The target is a type I restriction modification DNA specificity domain-containing protein from Methanobacteriaceae, and the sequence used here may be one domain of it. The binder is a nanobody (VHH) of 118 residues. No experiment backs the structures or binding outcomes described here; all are computed predictions.

Target sequence: MFSDEFKRFTLNELFISKKGKGLSKDKIQEDGENKCILYGELYTTYSQIISTIKSRTNIFEGVLSNKMDILMPCSTTTTGKDLATASVLLKENVLLGGDITILRKKKDILDEIYFAYYLSFCLNKTLTSLAQGSTIIHLYWNHIKNIEVLIPSKEEQIQIAKIIKLLDDKIEQSSLQINNLKDYKKGLLQKMFV

Starting design: EVQLVESGGGLVQPGGSLRLSCTASGMISYIELMGWYRQAPGNQRELAATINDDGTTKYADSVKGRFTISRDKNTVYLQMNSLKPEDTAVYYCHLAYQNEDDRLEEYWGQGTQVTVSS

Structure prediction before any mutation:
């Protein structure tokens, strides 16, 4: 029975907020020494859990991640729905570029993996409605810090996150199998034609 | 501070062509996207064309096939062919850029009049 373990908080009560800094897109280098994340990658490249970092740079100074930081994009040239997402970063010492909100938990009652899913899916419409702008769009900490959330016990958070993670892994495995079958079919068809 | 220098507008007959240009300068760390929006009298400003940093373009349906956007570094060009009276508008250069703190900001040009009439 879990009903007496739900507690109400604002995001500002649960998290310390920091901002990423630096790292214009032209500083990205495939062979760079340092791992980095740019704000646009949070809605184009990554989903709710980031374990492998795609981008690199030879910039050495900036804001570095802690393990289990929750990252949210602040800006886009597309739509406010793109900003209504959050990712938990499993790696420390990753350079975090400008227009990234970084959430670090104040209280040990949170599971960061659970909360990345919660922000992305349960608060999606709320976050989208708070995004500001028309031609370019912003969503900053000050827009979201007073959102009230209900959180279950940490144990329930962990169990929910584990289940969702297993489903995501299965979806990814199935997608790879589909792609492999498509490549095999393409290869056979190419051998059948001139 | 950021500046946009626009040129290339004017009066042209239906079926004619014009080429707009817009050059961005100032405290710009990186240009994410450049383009043109247009505003006819009594209407809201609407998209005409954009080009992002990887060269991907987007066009309003009303101009697709007639307008071509291209970019060379900090300068964006709009080639407008087969112009129609309904293309008459003020064309505003739009810049979405990372400022010196690497935050996304936008800047608008003063506008360039394009008039298509006989």
């Amino acid at each position: 029975m879990f009903s007496d373990e739900f507690k109400r908080f604002t995001l500002n009560e649960l998290f310390i907020s920091k901002k990423g800094k630096g790292l214009s897109k032209d500083k990205i280098q495939e062979d760079g020494e340092n791992k980095c994340i740019l704000y646009g990658e949070l809605y184009t490249t990554y989903s709710q859990i980031i374990s492998t970092i795609k981008s690199r740079t030879n910039i050495f100074e900036g804001v570095l991640s802690n393990k289990m930081d929750i990252l949210m994009p602040c800006s886009t040239t597309t739509t406010g729905k793109d900003l209504a997402t959050a990712s938990v970063l499993l790696k420390e010492n990753v350079l975090l570029g400008g227009d990234i909100t970084i959430l670090r938990k104040k209280k040990d009652i949170l599971d960061e993996i659970y909360f990345a899913y919660y922000l992305s899916f349960c608060l999606n419409k709320t976050l989208t409605s708070l995004a500001q702008g028309s031609t370019i769009i912003h969503l900053y900490w000050n827009h979201i810090k007073n959102i009230e959330v209900l959180i279950p016990s940490k144990e329930e958070q962990i169990q929910i996150a584990k289940i969702i993670k297993l489903l995501d892994d299965k979806i990814e495995q199935s997608s790879l199998q589909i792609n492999n079958l498509k490549d095999y079919k393409k290869g056979l068809l190419q051998k059948m034609f001139v | 501070e950021v500046q946009l220098v626009e040129s290339g507008g004017g009066l042209v007959q239906p079926g004619g062509s014009l080429r707009l240009s817009c050059t961005a300068s100032g405290m710009i760390s990186y240009i994410e996207l450049m383009g043109w929006y247009r505003q006819a009298p009594g209407n809201q400003r609407e998209l005409a064309a954009t080009i992002n940093d990887d060269g991907t373009t987007k066009y309003a349906d009303s101009v697709k096939g007639r307008f071509t956007i291209s970019r060379d570094k900090n300068t964006v060009y709009l080639q407008m062919n087969s112009l129609k009276p309904e293309d008459t508008a003020v064309y505003y250069c739009h810049l979405a850029y990372q400022n010196e703190d690497d935050r996304l900001e936008e800047y608008w040009g003063q506008g360039t009049q394009v008039t298509v009439s006989s």

Residues are numbered sequentially along each chain, not by an antibody numbering scheme.

The starting design sits on a site made mostly of loops, with CDR3 covering much of it. The binder's Q98 rests on target S24 and hydrogen bonds to the backbone of target K25. Binder D102 lies along target G22, L23 and S24, and binder R103 lies against target D99, close to target K19. Binder L104 fits among target S75, T76, T77 and I136, while its backbone hydrogen bonds to target D99.

On one side, binder E32 in CDR1 and D53 in CDR2 each form a salt bridge with target K25. E32 also hydrogen bonds to target Y39, and binder Y30 leans on target K25 and D26. On the other side, the binder's H94 and its framework residues Y37 and W108 gather around target T135, while binder E106 touches target I136.

## Variant 1: H94Y

With H94Y, predicted binding is much weaker than for the starting design. The binder's histidine, at the base of CDR3, rests against target T135. With tyrosine there, the modelled complex is too uncertain for its contacts to be read. Tyrosine is longer than histidine, and binder Y37 and W108 meet the same threonine, so a lack of room is a plausible cause. The starting design remains the running best.

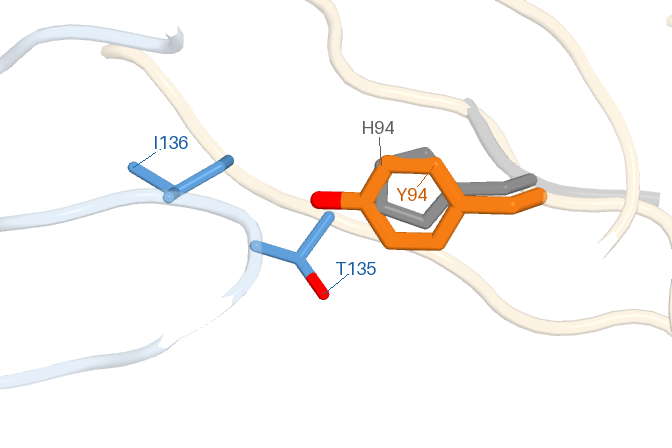
H94Y is shown with target T135 and I136, with the old side chain in gray, the new one in orange and the target's residues in blue. The close-ups each come from a single predicted structure, whose polar contacts are dashed; a bond that most other predictions lack is treated as absent in the text.

## Variant 2: E32I

E32I gives a better predicted binder than the starting design. The CDR1 glutamate forms a salt bridge with target K25 and a hydrogen bond to target Y39. Isoleucine can make neither, and it only grazes target K25, Y39 and T77.

The contacts alone do not explain the gain. One possibility is that the carboxylate costs more to strip of water than its bonds repay, especially as binder D53 already offers the lysine a partner. A nonpolar side chain would avoid that cost. E32I is carried forward.

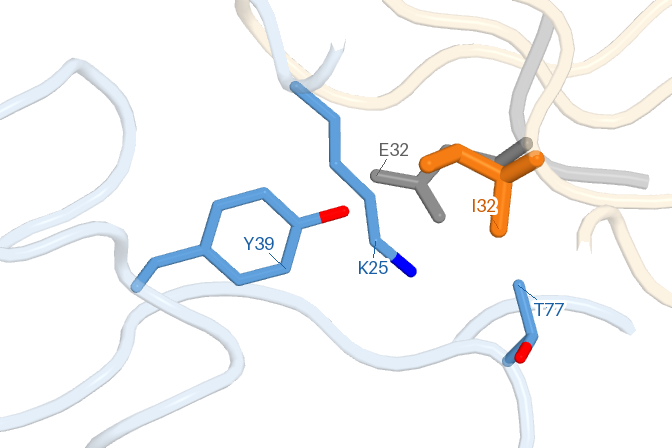
E32I is shown with target K25, Y39 and T77.

## Variant 3: H94Y

H94Y, now added to the design carrying E32I, underperforms the running best in silico by a wide margin. This time the contacts can be read: tyrosine lies against target T135, as histidine does, and elsewhere binder R103 gains a salt bridge with target D99. Nothing in these contacts accounts for the loss, although a bulkier ring could disturb how the nanobody seats around the threonine. H94 stays.

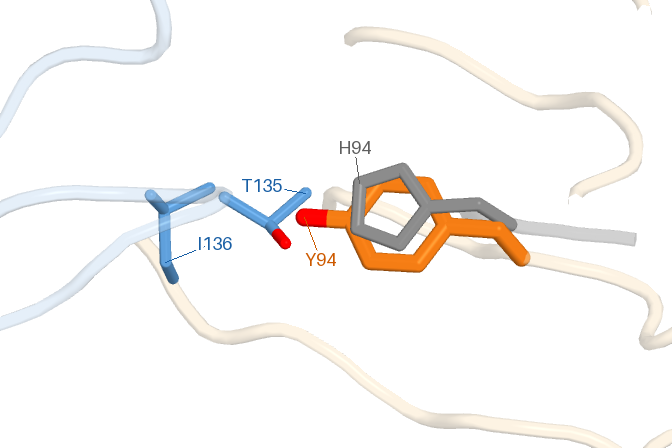
H94Y is shown with target T135 and I136.

## Variant 4: D102M

D102M leaves computed binding about where it is. The CDR3 aspartate lies along target G22, L23 and S24 and hydrogen bonds to the backbone of L23. Methionine covers the same stretch without the hydrogen bond. This suggests that the charge and the bond bring little net benefit, or that nonpolar contact makes up for them. The substitution is not kept.

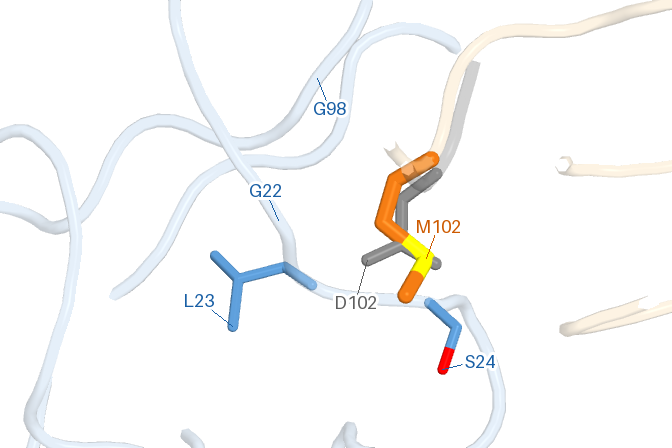
D102M is shown with target G22, L23, S24 and G98.

## Variant 5: R103N

The modelled interaction gets stronger with R103N. In the running best, this CDR3 arginine touches target D99 but also brings its positive charge close to that of target K19. Asparagine keeps the contact with D99 and adds a hydrogen bond to its backbone. Nearby, binder D101 gains a backbone-to-backbone hydrogen bond with target G22.

A short, neutral side chain probably helps by removing the repulsion and letting the loop settle against the target, though the share due to each change is unclear. The running best now carries E32I+R103N.

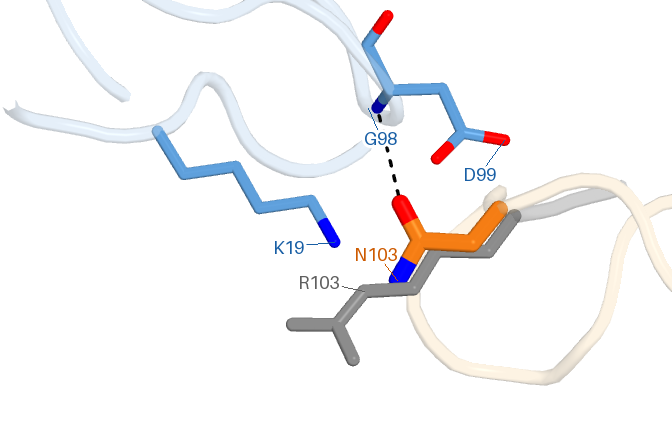
R103N is shown with target K19, G98 and D99.

## Variant 6: L33R

L33R is neither a better nor a poorer predicted binder than the running best. The CDR1 leucine makes no consistent contact with the target, whereas arginine reaches the backbone of target T77 and T135 and hydrogen bonds to both. The cost of desolvating and immobilizing a long, charged side chain may cancel what those bonds provide. L33 is retained.

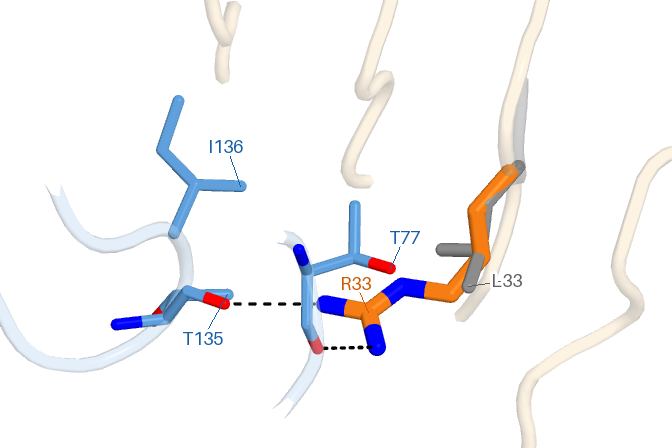
L33R is shown with target T77, T135 and I136.

## Variant 7: D53V

Computed binding goes down sharply with D53V. The CDR2 aspartate rests against target K25 and forms a salt bridge with it, while valine has no lasting contact with the target. Since E32I has already removed the lysine's other acidic partner, this substitution probably leaves a positive charge unpaired at the interface. One salt bridge to K25 appears dispensable, but losing the remaining one is costly. D53 stays.

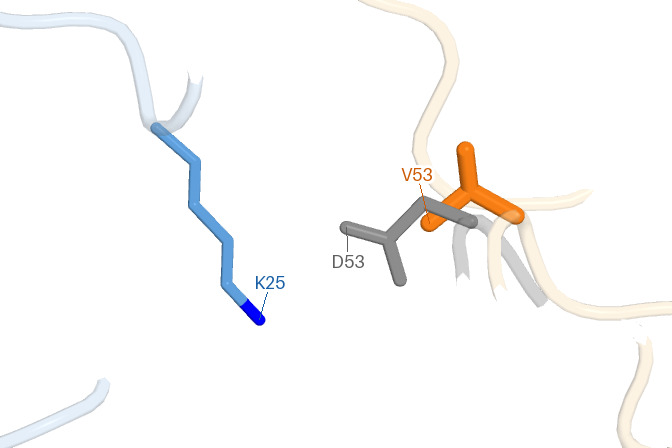
D53V is shown with target K25.

## Variant 8: E106D

E106D makes no appreciable difference to predicted binding. Glutamate at this CDR3 position touches target I136, and aspartate does the same with one less methylene group. The contact seems insensitive to this small change in reach. Both residues are acidic, so the variant does not test whether the charge matters. The running best keeps E106.

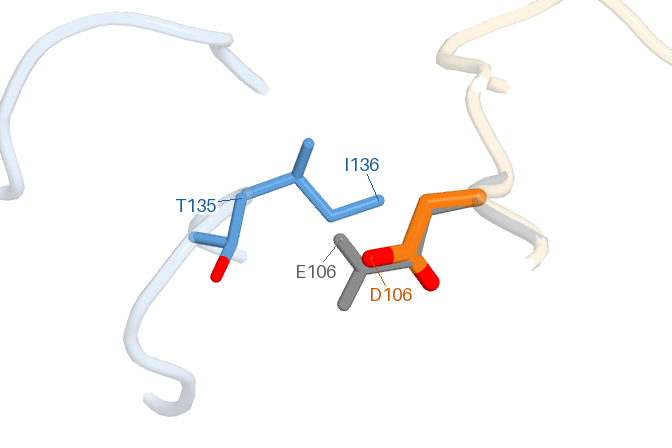
E106D is shown with target T135 and I136.

## Variant 9: H94Y

On the E32I+R103N background, H94Y is a poorer predicted binder than the running best. Tyrosine again takes over the histidine's contact with target T135 and adds nothing new. The loss is smaller than in the earlier backgrounds, for reasons the contacts do not reveal. Its direction is the same each time, which fits a position with limited room for a larger ring. Histidine is kept.

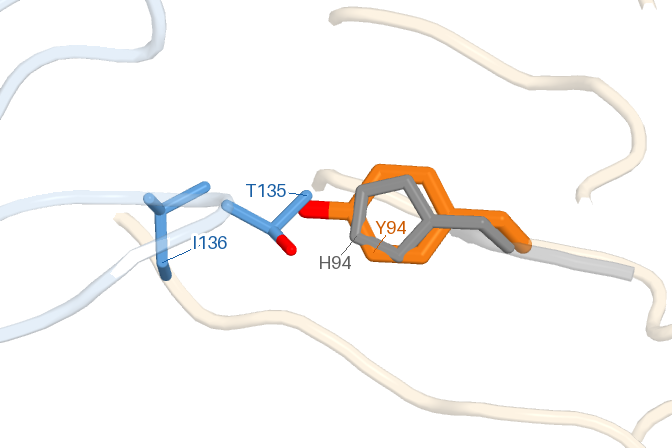
H94Y is shown with target T135 and I136.

## Variant 10: D102G

D102G outperforms the running best in silico. The binder gives up the aspartate's contact along target G22, L23 and S24, including the hydrogen bond to the L23 backbone. Glycine only brushes target G22, Y39, G98 and D99. Elsewhere, binder D53 no longer lies as closely against target K25, although their salt bridge survives.

The gain therefore has no obvious source in the contacts. Methionine also removed the charge, with no benefit in the earlier background, so charge alone is an unlikely explanation. Glycine takes up little space and allows backbone angles that other residues resist, which may let CDR3 fit the site with less strain. The running best becomes E32I+D102G+R103N.

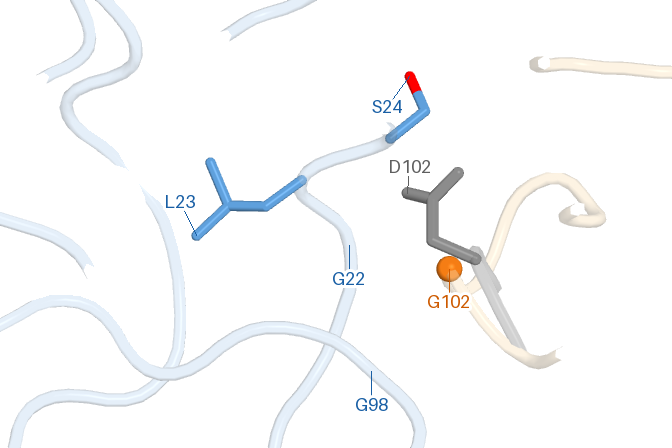
D102G is shown with target G22, L23, S24 and G98.

## Variant 11: L104F

Predicted binding is far weaker with L104F. The CDR3 leucine nestles among target S75, T76, T77 and I136, with its backbone hydrogen bonded to target D99. Phenylalanine preserves all of this and also reaches target Y39, while binder H94 and A96 come into contact with target I136.

The extra contact does not explain the loss directly. A reasonable inference is that the hollow suits a branched aliphatic side chain, and that a larger, rigid ring forces its surroundings into a less favorable arrangement. L104 stays.

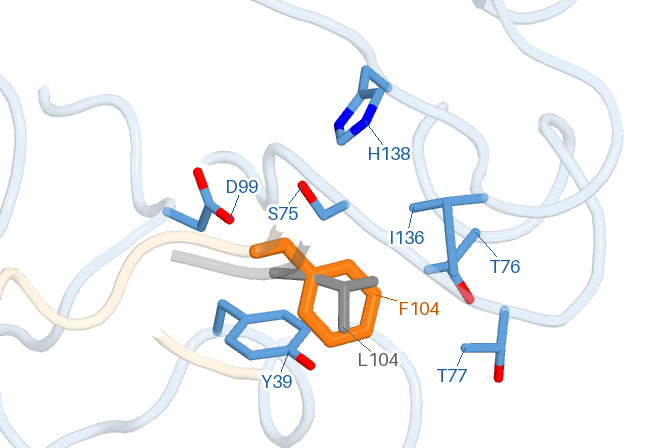
L104F is shown with target Y39, S75, T76, T77, D99, I136 and H138.

## Variant 12: D101E

With D101E, the modelled interaction is essentially unchanged. This CDR3 position meets the target through a backbone-to-backbone hydrogen bond with G22, which glutamate makes just as aspartate does. Lengthening the side chain brings no new contact, even with target K21 next to that glycine. The substitution is not carried forward.

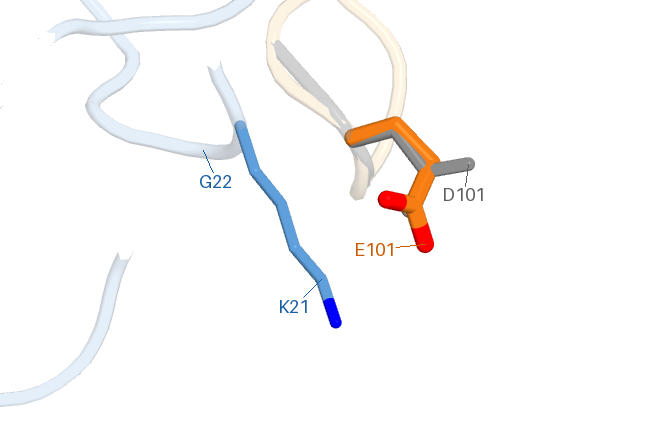
D101E is shown with target K21 and G22.

## Variant 13: D101R

D101R performs about as well in silico as the running best. The charge is reversed, yet the backbone hydrogen bond to target G22 persists. Taken with the glutamate result, this suggests that the binder uses its main chain here and that the side chain contributes little. D101 is retained.

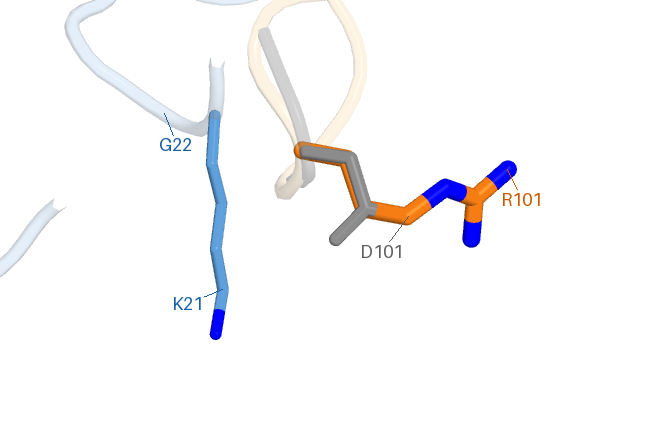
D101R is shown with target K21 and G22.

## Variant 14: N103S

Computed binding holds roughly level with N103S. The binder's asparagine rests on target D99 and hydrogen bonds to its backbone, whereas serine makes only glancing contact with target G98 and D99. That hydrogen bond therefore seems dispensable in this background. Both residues are small and neutral, which supports the idea that the earlier gain came mainly from removing arginine's charge or bulk near target K19. N103 stays.

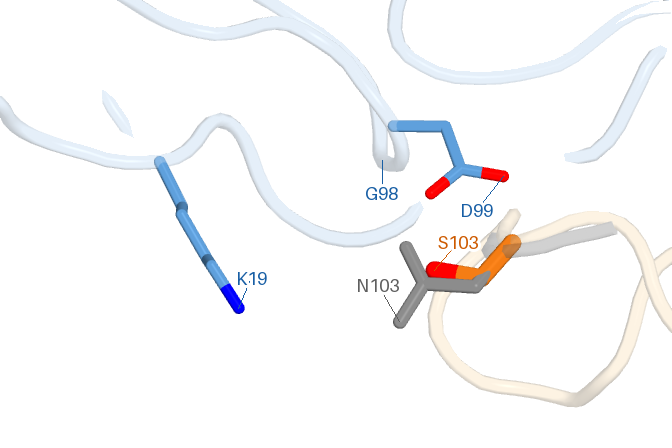
N103S is shown with target K19, G98 and D99.

## Variant 15: Y30W

Y30W neither strengthens nor weakens predicted binding to any real degree. The CDR1 tyrosine leans on target K25 and D26, and tryptophan covers the same residues. Either ring can lie along the nonpolar part of a lysine side chain, and the position apparently has room for extra bulk without rewarding it. The running best keeps Y30.

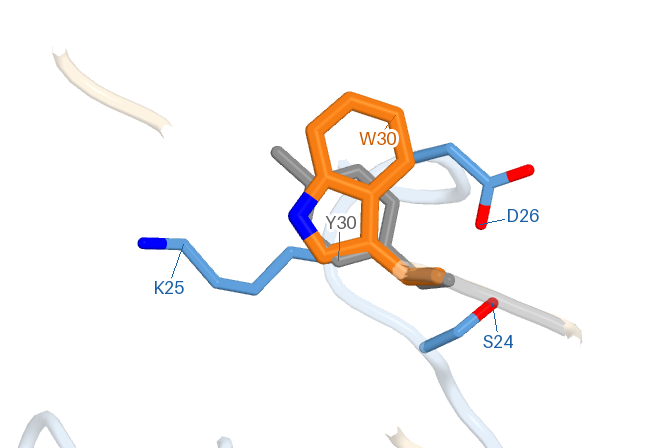
Y30W is shown with target S24, K25 and D26.

## Variant 16: Q98N

For Q98N, the modelled interaction is about as strong as for the running best. The CDR3 glutamine touches target S24 and Y39 and hydrogen bonds to the backbone of target K25. The shorter asparagine stays on S24 but hydrogen bonds to Y39 instead.

Elsewhere, binder Y30 gains contact with target S24, binder E106 gains a hydrogen bond to target T135, and binder H94 loses its contact with that threonine. These exchanges appear to balance, and Q98 is kept.

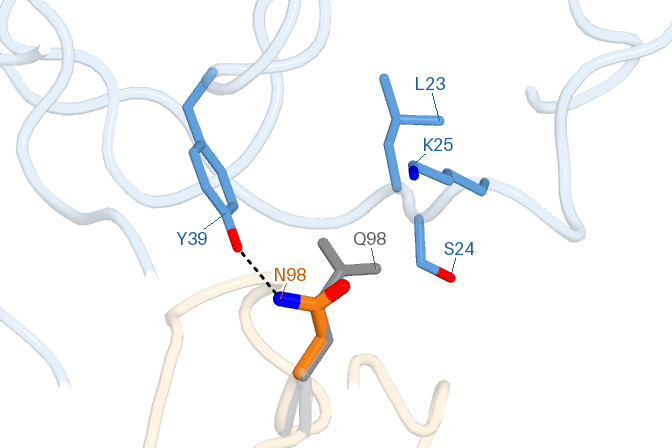
Q98N is shown with target L23, S24, K25 and Y39.

## The final design

The best design overall carries E32I+D102G+R103N. It is a much better predicted binder than the starting design, and its interface is modelled with confidence.

Final sequence: EVQLVESGGGLVQPGGSLRLSCTASGMISYIILMGWYRQAPGNQRELAATINDDGTTKYADSVKGRFTISRDKNTVYLQMNSLKPEDTAVYYCHLAYQNEDGNLEEYWGQGTQVTVSS

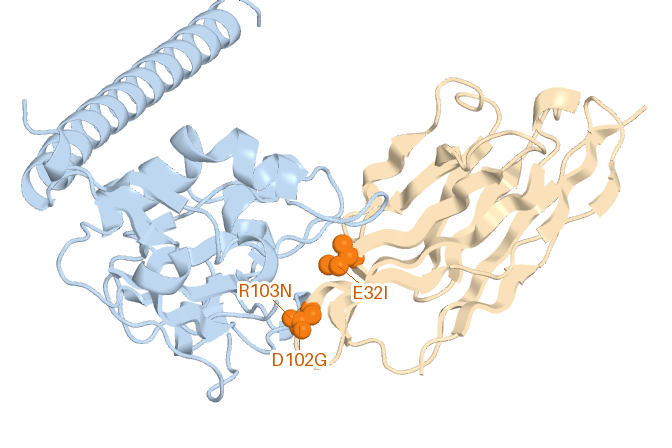
The whole final complex is shown with the target in pale blue, the binder in pale orange and the side chains that differ from the start as orange spheres.

## What this target wants

The predictions favor a binder that pairs target K25 with an acid, fills the hollow between target S75, T76, T77 and I136, and fits closely around target T135. In this nanobody, that means aspartate at position 53, leucine at 104 and histidine at 94. Valine at 53, phenylalanine at 104 and tyrosine at 94 are the substitutions to avoid. Binder Y37 and W108 also meet target T135, but their importance is untested.

Around these anchors, the predictions favor fewer charged side chains. They prefer isoleucine to a second acid near target K25 at binder position 32, and glycine at 102, perhaps for its flexibility. At 103 they favor a small, neutral residue such as asparagine or serine over an arginine close to target K19. The CDR3 backbone supplies hydrogen bonds of its own, from position 101 to target G22 and from 104 to target D99.

Other binder positions allow some choice: either tested aromatic at 30, leucine or arginine at 33, either amide at 98, either charge at 101 and either acid at 106. Added contacts are an unreliable guide on this surface, where the computed gains all come from replacing a charged residue with an uncharged one of similar or smaller size.